# Designing a minibinder against a bacterial phosphoesterase

## The starting design

The starting design is a 68-residue minibinder directed at a phosphoesterase from Pseudomonadota, or possibly one domain of that protein.

Target sequence: MPDNLRVVIVSDTHGELDERIAREAVASDLVVHAGDVGSREVLDALQPRAGRLIAVRGNNDVREKWHAGDWNLLDSLPWETRVTLPGGDLVVVHGHHYGNPGRCHARMRRDFSDARLVVYGHSHRECADRLGSPWILNPGAAGRVRTFGGPSFSLLMVRGSRWQVETRRFPLLQGTPAGKRRRAARV

Starting binder: MLKEVKIKDGDEEVSVFLTEQGNVRKIEIKNALFIAIEQKKDELIITTASGKKFVIRKVGDKFVVEEK

All structures and binding effects described here are model predictions, and none is an experimental finding.

The binder lays its third strand alongside the target's, where the backbones of binder residues R25, I27 and I29 hydrogen-bond to the target stretch from W79 to T84. Side chains add to this pairing: the binder's V24 and I27 rest against target P78, R25 against W79, K26 against E80, E28 against R82, I29 against V83 and K30 against T84. In the following binder loop, L33 meets target M1 and L5, F34 meets target G51 and R52, and F34 and I35 form backbone hydrogen bonds to R52.

Each candidate makes replacements in the binder and is compared with the parent, the best design so far.

## R25W and I29F

Introducing R25W and I29F decreases the binder's predicted affinity. W25 keeps arginine's backbone bonds and its contact with target W79. F29 also keeps its backbone bonds and reaches beyond target V83 to I54, while the binder's K30 loses touch with target T84. The aromatic rings may be too bulky here, though neither can be blamed individually.

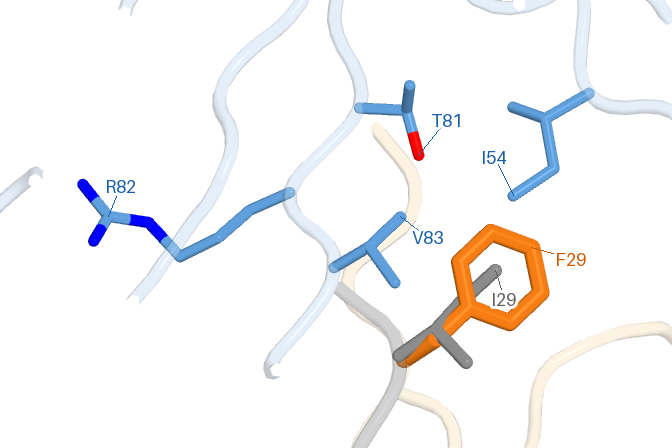
I29F near target I54, T81, R82 and V83, with the old side chain gray, the new one orange and target residues blue. Throughout, dashed lines are the polar contacts of just the one model drawn; some don't hold up in repeat predictions, and the text doesn't count them.

## R25E and I29T

The model says R25E with I29T greatly weakens the interface, and it finds no reliable placement for the binder. In the parent, both positions hydrogen-bond to the target backbone. Glutamate reverses a charge near target E80, and threonine puts a hydroxyl where isoleucine met target V83. Either could unsettle the pairing.

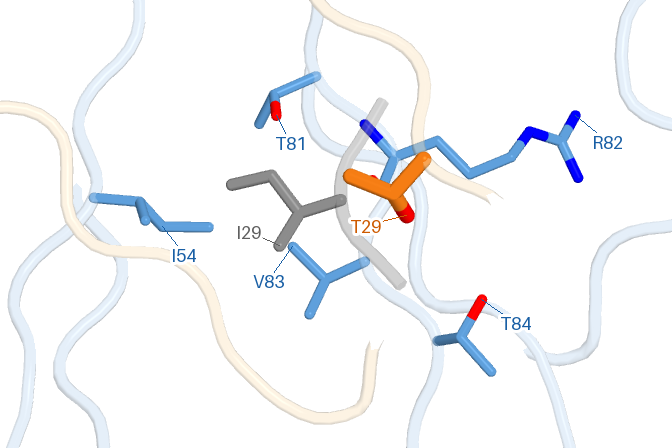
I29T with target I54 and T81 through T84.

## V24I and Q39K

Under V24I and Q39K, predicted affinity moves upward. The longer I24 keeps valine's contact with target P78 and adds S76. On the binder's fourth strand, Q39 only grazed target N72, D75 and S76, whereas K39 settles against D75 and S76, and its positive charge plausibly suits the aspartate. The credit belongs to the pair, and this candidate becomes the parent.

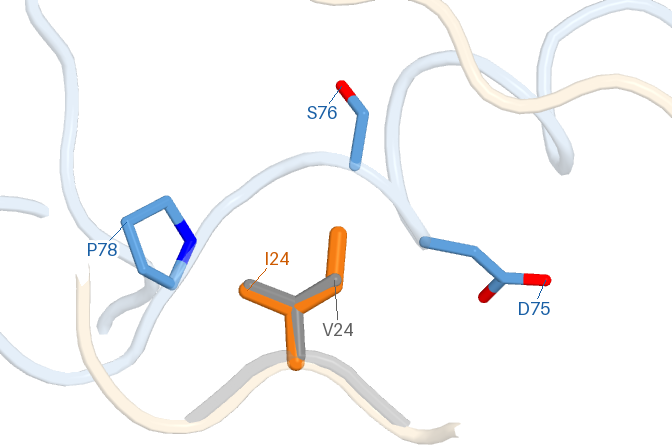
V24I beside target D75, S76 and P78.

## I27E and I29D

Introducing I27E and I29D sharply lowers predicted affinity and leaves the binding arrangement uncertain. Both isoleucines belong to the paired strand, with I27 resting against target P78. Burying carboxylates in their place would strip away favorable contact with water, and aspartate is also a poor strand former, so the loss may have several causes.

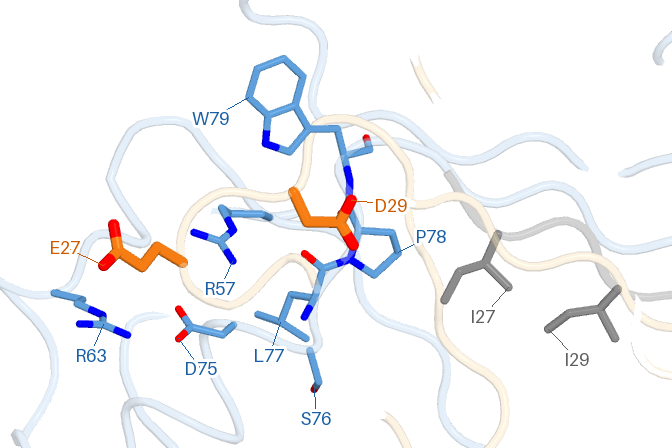
I27E and I29D, laid onto the parent's pose, near target R57, R63 and D75 through W79.

## R25F and K26Y

According to the model, R25F with K26Y severely weakens the interface, and no dependable complex emerges. The parent's R25 lies against target W79, and its K26 against target E80. The aromatic replacements remove both positive charges near that glutamate, which may cost more than a ring beside W79 can return.

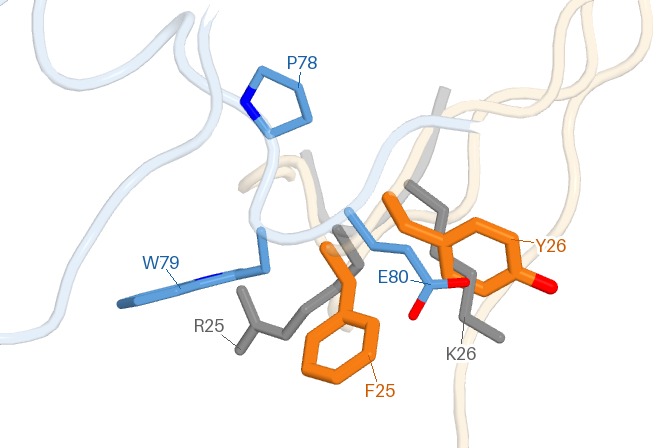
R25F and K26Y beside target P78, W79 and E80.

## F34L

With F34L, computed affinity goes down. In this parent, F34 only brushes target G51 and R52, while L34 makes firmer contact with R52 and a backbone hydrogen bond to it. The contacts therefore do not explain the decline. Perhaps the ring helps shape the binder's own loop.

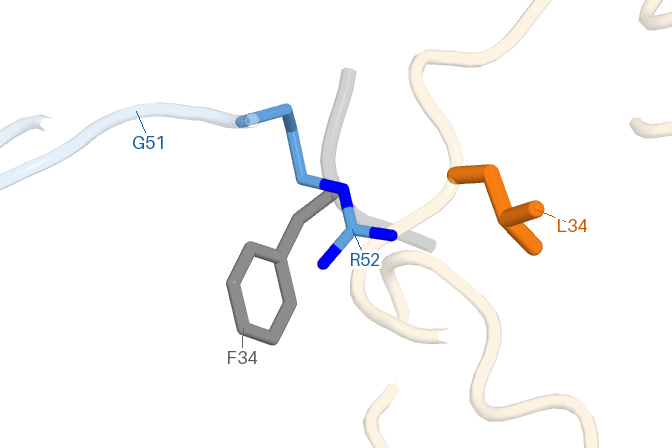
F34L next to target G51 and R52.

## K26Q and K39L

Introducing K26Q and K39L causes a large drop in predicted affinity, with no trustworthy docking of the binder. In the parent, K26 sits by target E80 and K39 by target D75 and S76. Both replacements are neutral, so lost charge complementarity is a reasonable explanation, although we cannot tell which lysine matters more.

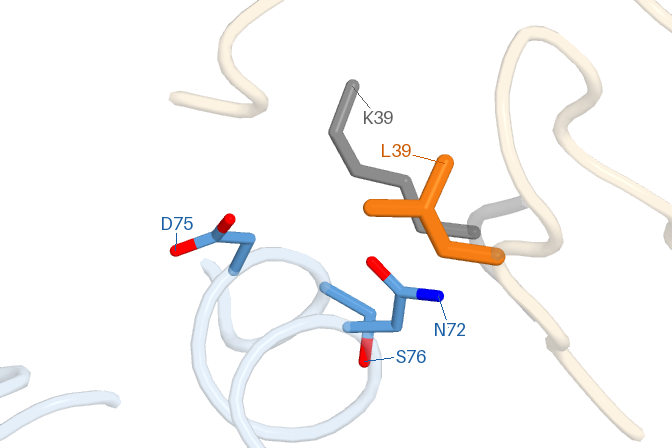
K39L near target N72, D75 and S76.

## I27V

The model says I27V strengthens the interface. Valine preserves the contact with target P78 and the backbone bonds to target E80 and R82, so no new interaction accounts for the gain. It is shorter by one carbon and still favors a strand, which may let the chains fit together more comfortably. I27V is carried forward.

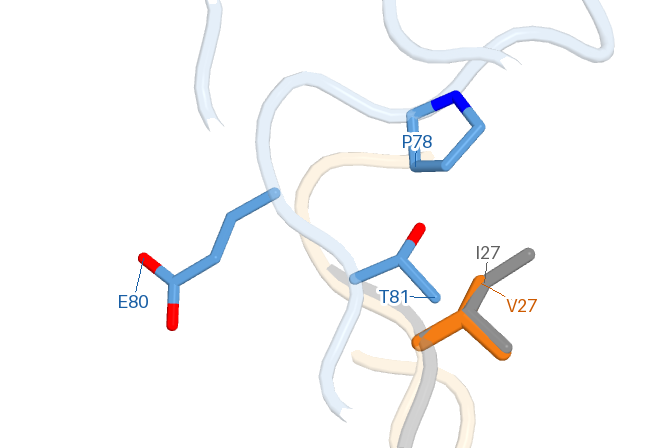
I27V with target P78, E80 and T81.

## F34V

Under F34V, predicted affinity falls steeply, and the model cannot place the binder with confidence. The parent's F34 has only a glancing contact with target R52, too little to explain this. Since leucine costs less than valine, the loop may need a large side chain or may dislike branching close to the backbone.

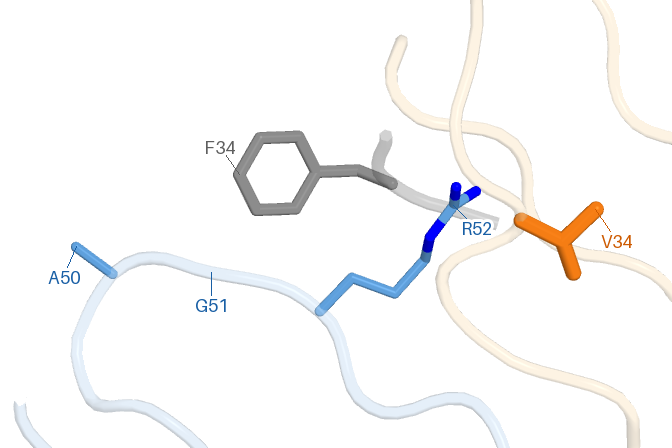
F34V, laid onto the parent's pose, by target A50, G51 and R52.

## I29F and K30L

Introducing I29F and K30L reduces predicted affinity. F29 retains the backbone bonds to target R82 and T84 and adds contact with target I54 and V83. L30 sits against T84, which lysine hardly reached, and the binder's V27 gains a backbone hydrogen bond to target T81. These additions do not explain the decline, and they show that a busier interface need not be a better one.

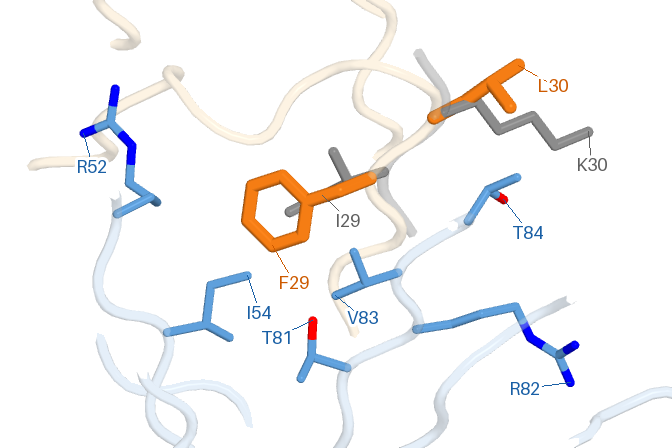
I29F and K30L with target R52, I54 and T81 through T84.

## I29V and F34V

In the model, I29V with F34V weakens the interface greatly and leaves no convincing bound arrangement. The replacements shrink one residue in the paired strand and another near target R52. F34V alone already fares this badly, so we learn little about valine at position 29.

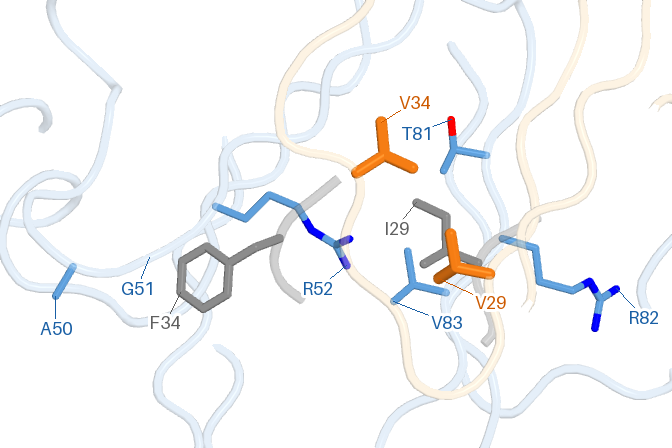
I29V and F34V, laid onto the parent's pose, near target A50 through R52 and T81 through V83.

## A49E and E66K

Under A49E and E66K, predicted affinity rises. A49, in a binder loop, had no lasting contact with the target, but E49 forms a salt bridge with target R52. The binder's I37 also comes to rest against target S76. Position 66 has no steady target contact before or after. The salt bridge is the most obvious explanation, but the replacements are tested together, and both enter the parent.

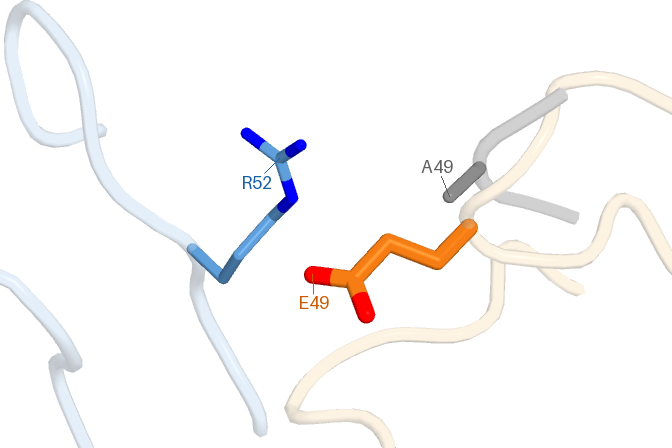
A49E beside target R52.

## K26N and K39H

Introducing K26N and K39H lowers predicted affinity substantially. N26 still touches target E80, and H39 keeps target D75 and S76 while adding contact and a backbone hydrogen bond with target N72. What changes is charge, since asparagine is neutral and histidine mostly so. As with K26Q and K39L, this suggests that the acidic target residues favor at least one of the lysines.

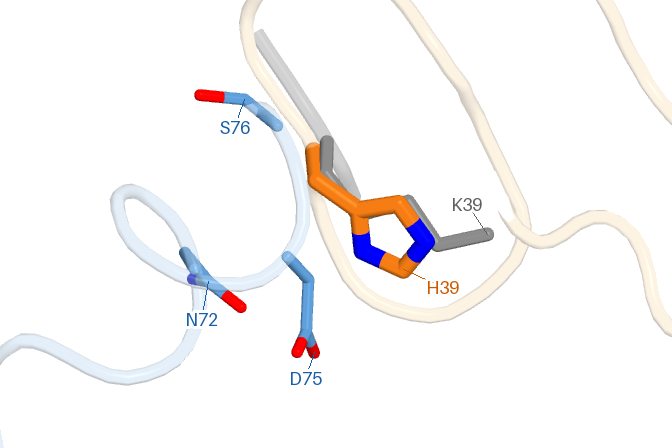
K39H with target N72, D75 and S76.

## E49F

The model says E49F weakens the interface considerably. The salt bridge to target R52 disappears, and phenylalanine finds no stable contact in exchange. This single replacement supports a role for the glutamate, although an exposed hydrophobic ring could carry its own penalty.

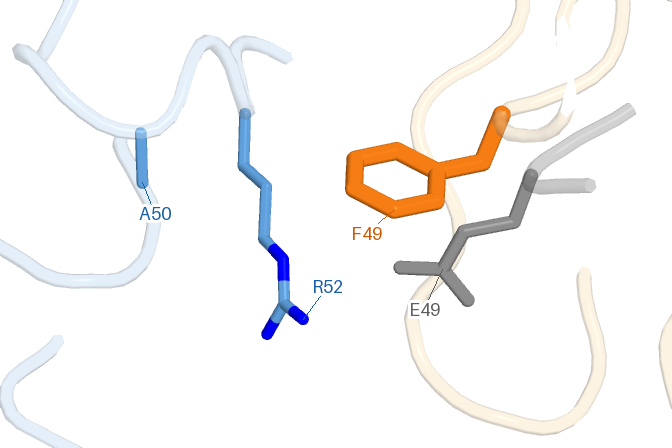
E49F near target A50 and R52.

## F34D and I37N

With F34D and I37N, computed affinity drops a long way, and the binder's position becomes uncertain. In this parent, F34 lies against target R52 and I37 against target S76. Aspartate might seem a natural partner for arginine, but the pair gives up hydrophobic bulk at both positions, which may undermine the interface or the binder's fold.

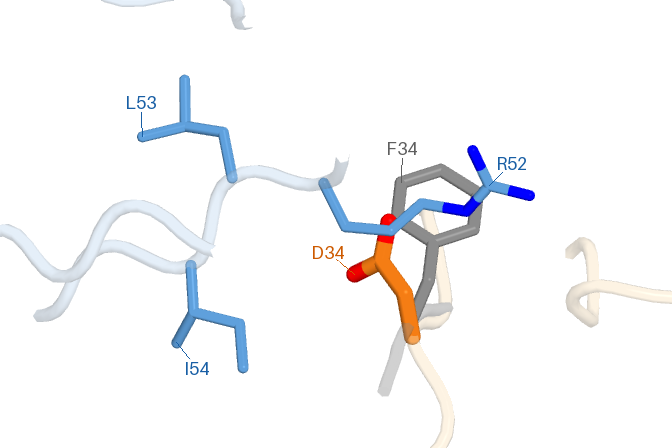
F34D, laid onto the parent's pose, by target R52, L53 and I54.

## V27I

Introducing V27I, which restores the starting residue, decreases predicted affinity. The contact with target P78 and the backbone bonds to target E80 and R82 are again unchanged. Valine is thus preferred in both directions and in different parents, probably through a subtle matter of fit.

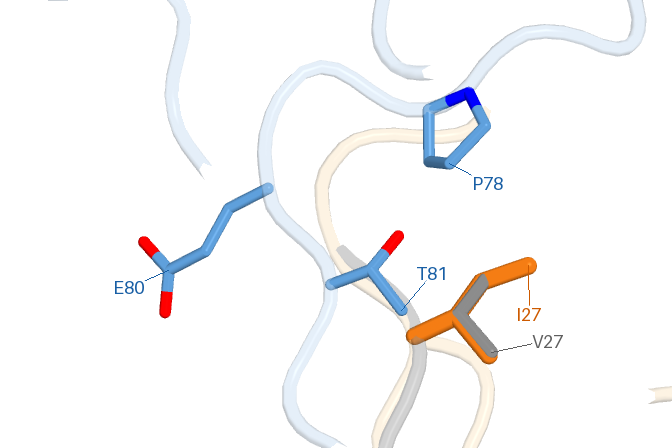
V27I with target P78, E80 and T81.

## N23E

The model says N23E strengthens the interface. Neither residue makes steady contact with the target from this binder loop, so direct interactions offer no explanation. An effect on loop shape or longer-range electrostatics is possible. This candidate becomes the parent.

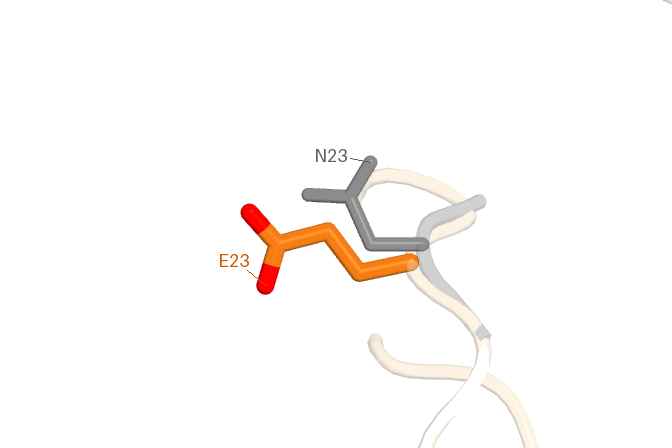
N23E, with no target residue close enough to be drawn.

## E28K

Under E28K, predicted affinity moves sharply downward. The parent's E28 lies against target R82, whereas K28 contacts target E80 instead. A likely reading is that the arginine favors an acidic neighbor and repels lysine, and that reaching the glutamate does not compensate.

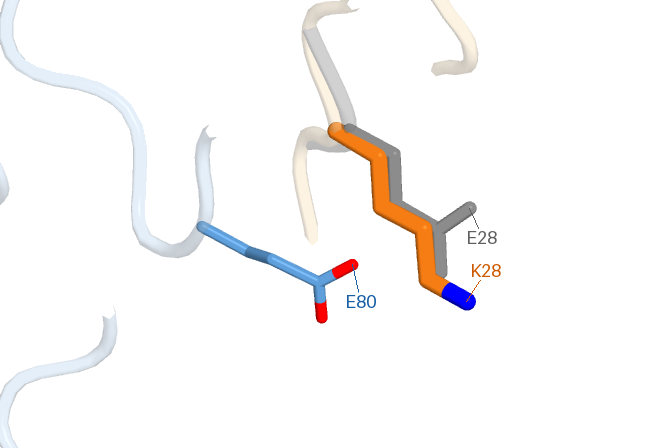
E28K near target E80, with the parent laid onto the new pose.

## The final design

The best design carries N23E, V24I, I27V, Q39K, A49E and E66K. Its predicted binding is far better than that of the starting design, and its interface is modelled with confidence.

Final binder: MLKEVKIKDGDEEVSVFLTEQGEIRKVEIKNALFIAIEKKKDELIITTESGKKFVIRKVGDKFVVKEK

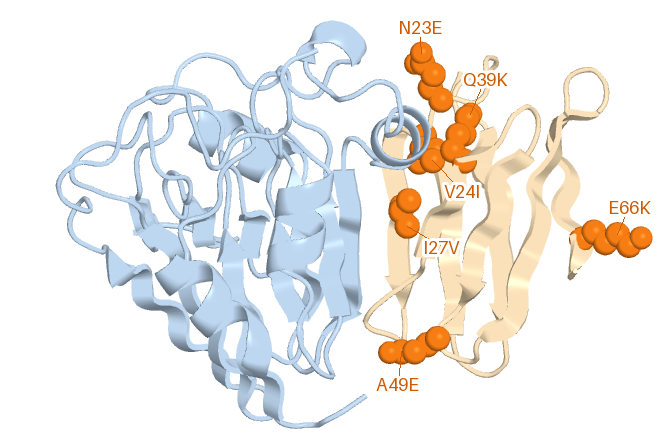
The final complex, with the target pale blue, the binder pale orange and side chains that differ from the start as orange spheres.

## What this target wants from a binder

The predictions favor a binder strand whose positions 25, 27 and 29 hydrogen-bond to the target backbone between W79 and T84. Beside target P78, valine at 27 is preferred to isoleucine. The best design keeps R25 and I29, and every candidate that changes either fares worse, though always with a second replacement present.

Around this strand, the predictions favor complementary charges: glutamate at binder position 28 for target R82, glutamate at 49 for target R52, and lysines at 26 and 39 for target E80 and D75. Single replacements support the glutamates, while the lysines are tested only in pairs of changes. Glutamate at 23 also helps, for reasons the contacts do not reveal.

Hydrophobic binder residues complete the modelled interface, with I24 and I37 near target S76, L33 against target M1, L5 and R52, and F34 beside R52. Position 34 prefers phenylalanine to either leucine or valine.

The predictions argue against shrinking F34, reversing the charge at 28, neutralizing both lysines, or placing acids at both 27 and 29. They also give no support to adding aromatic bulk along the paired strand, even where it makes extra contacts.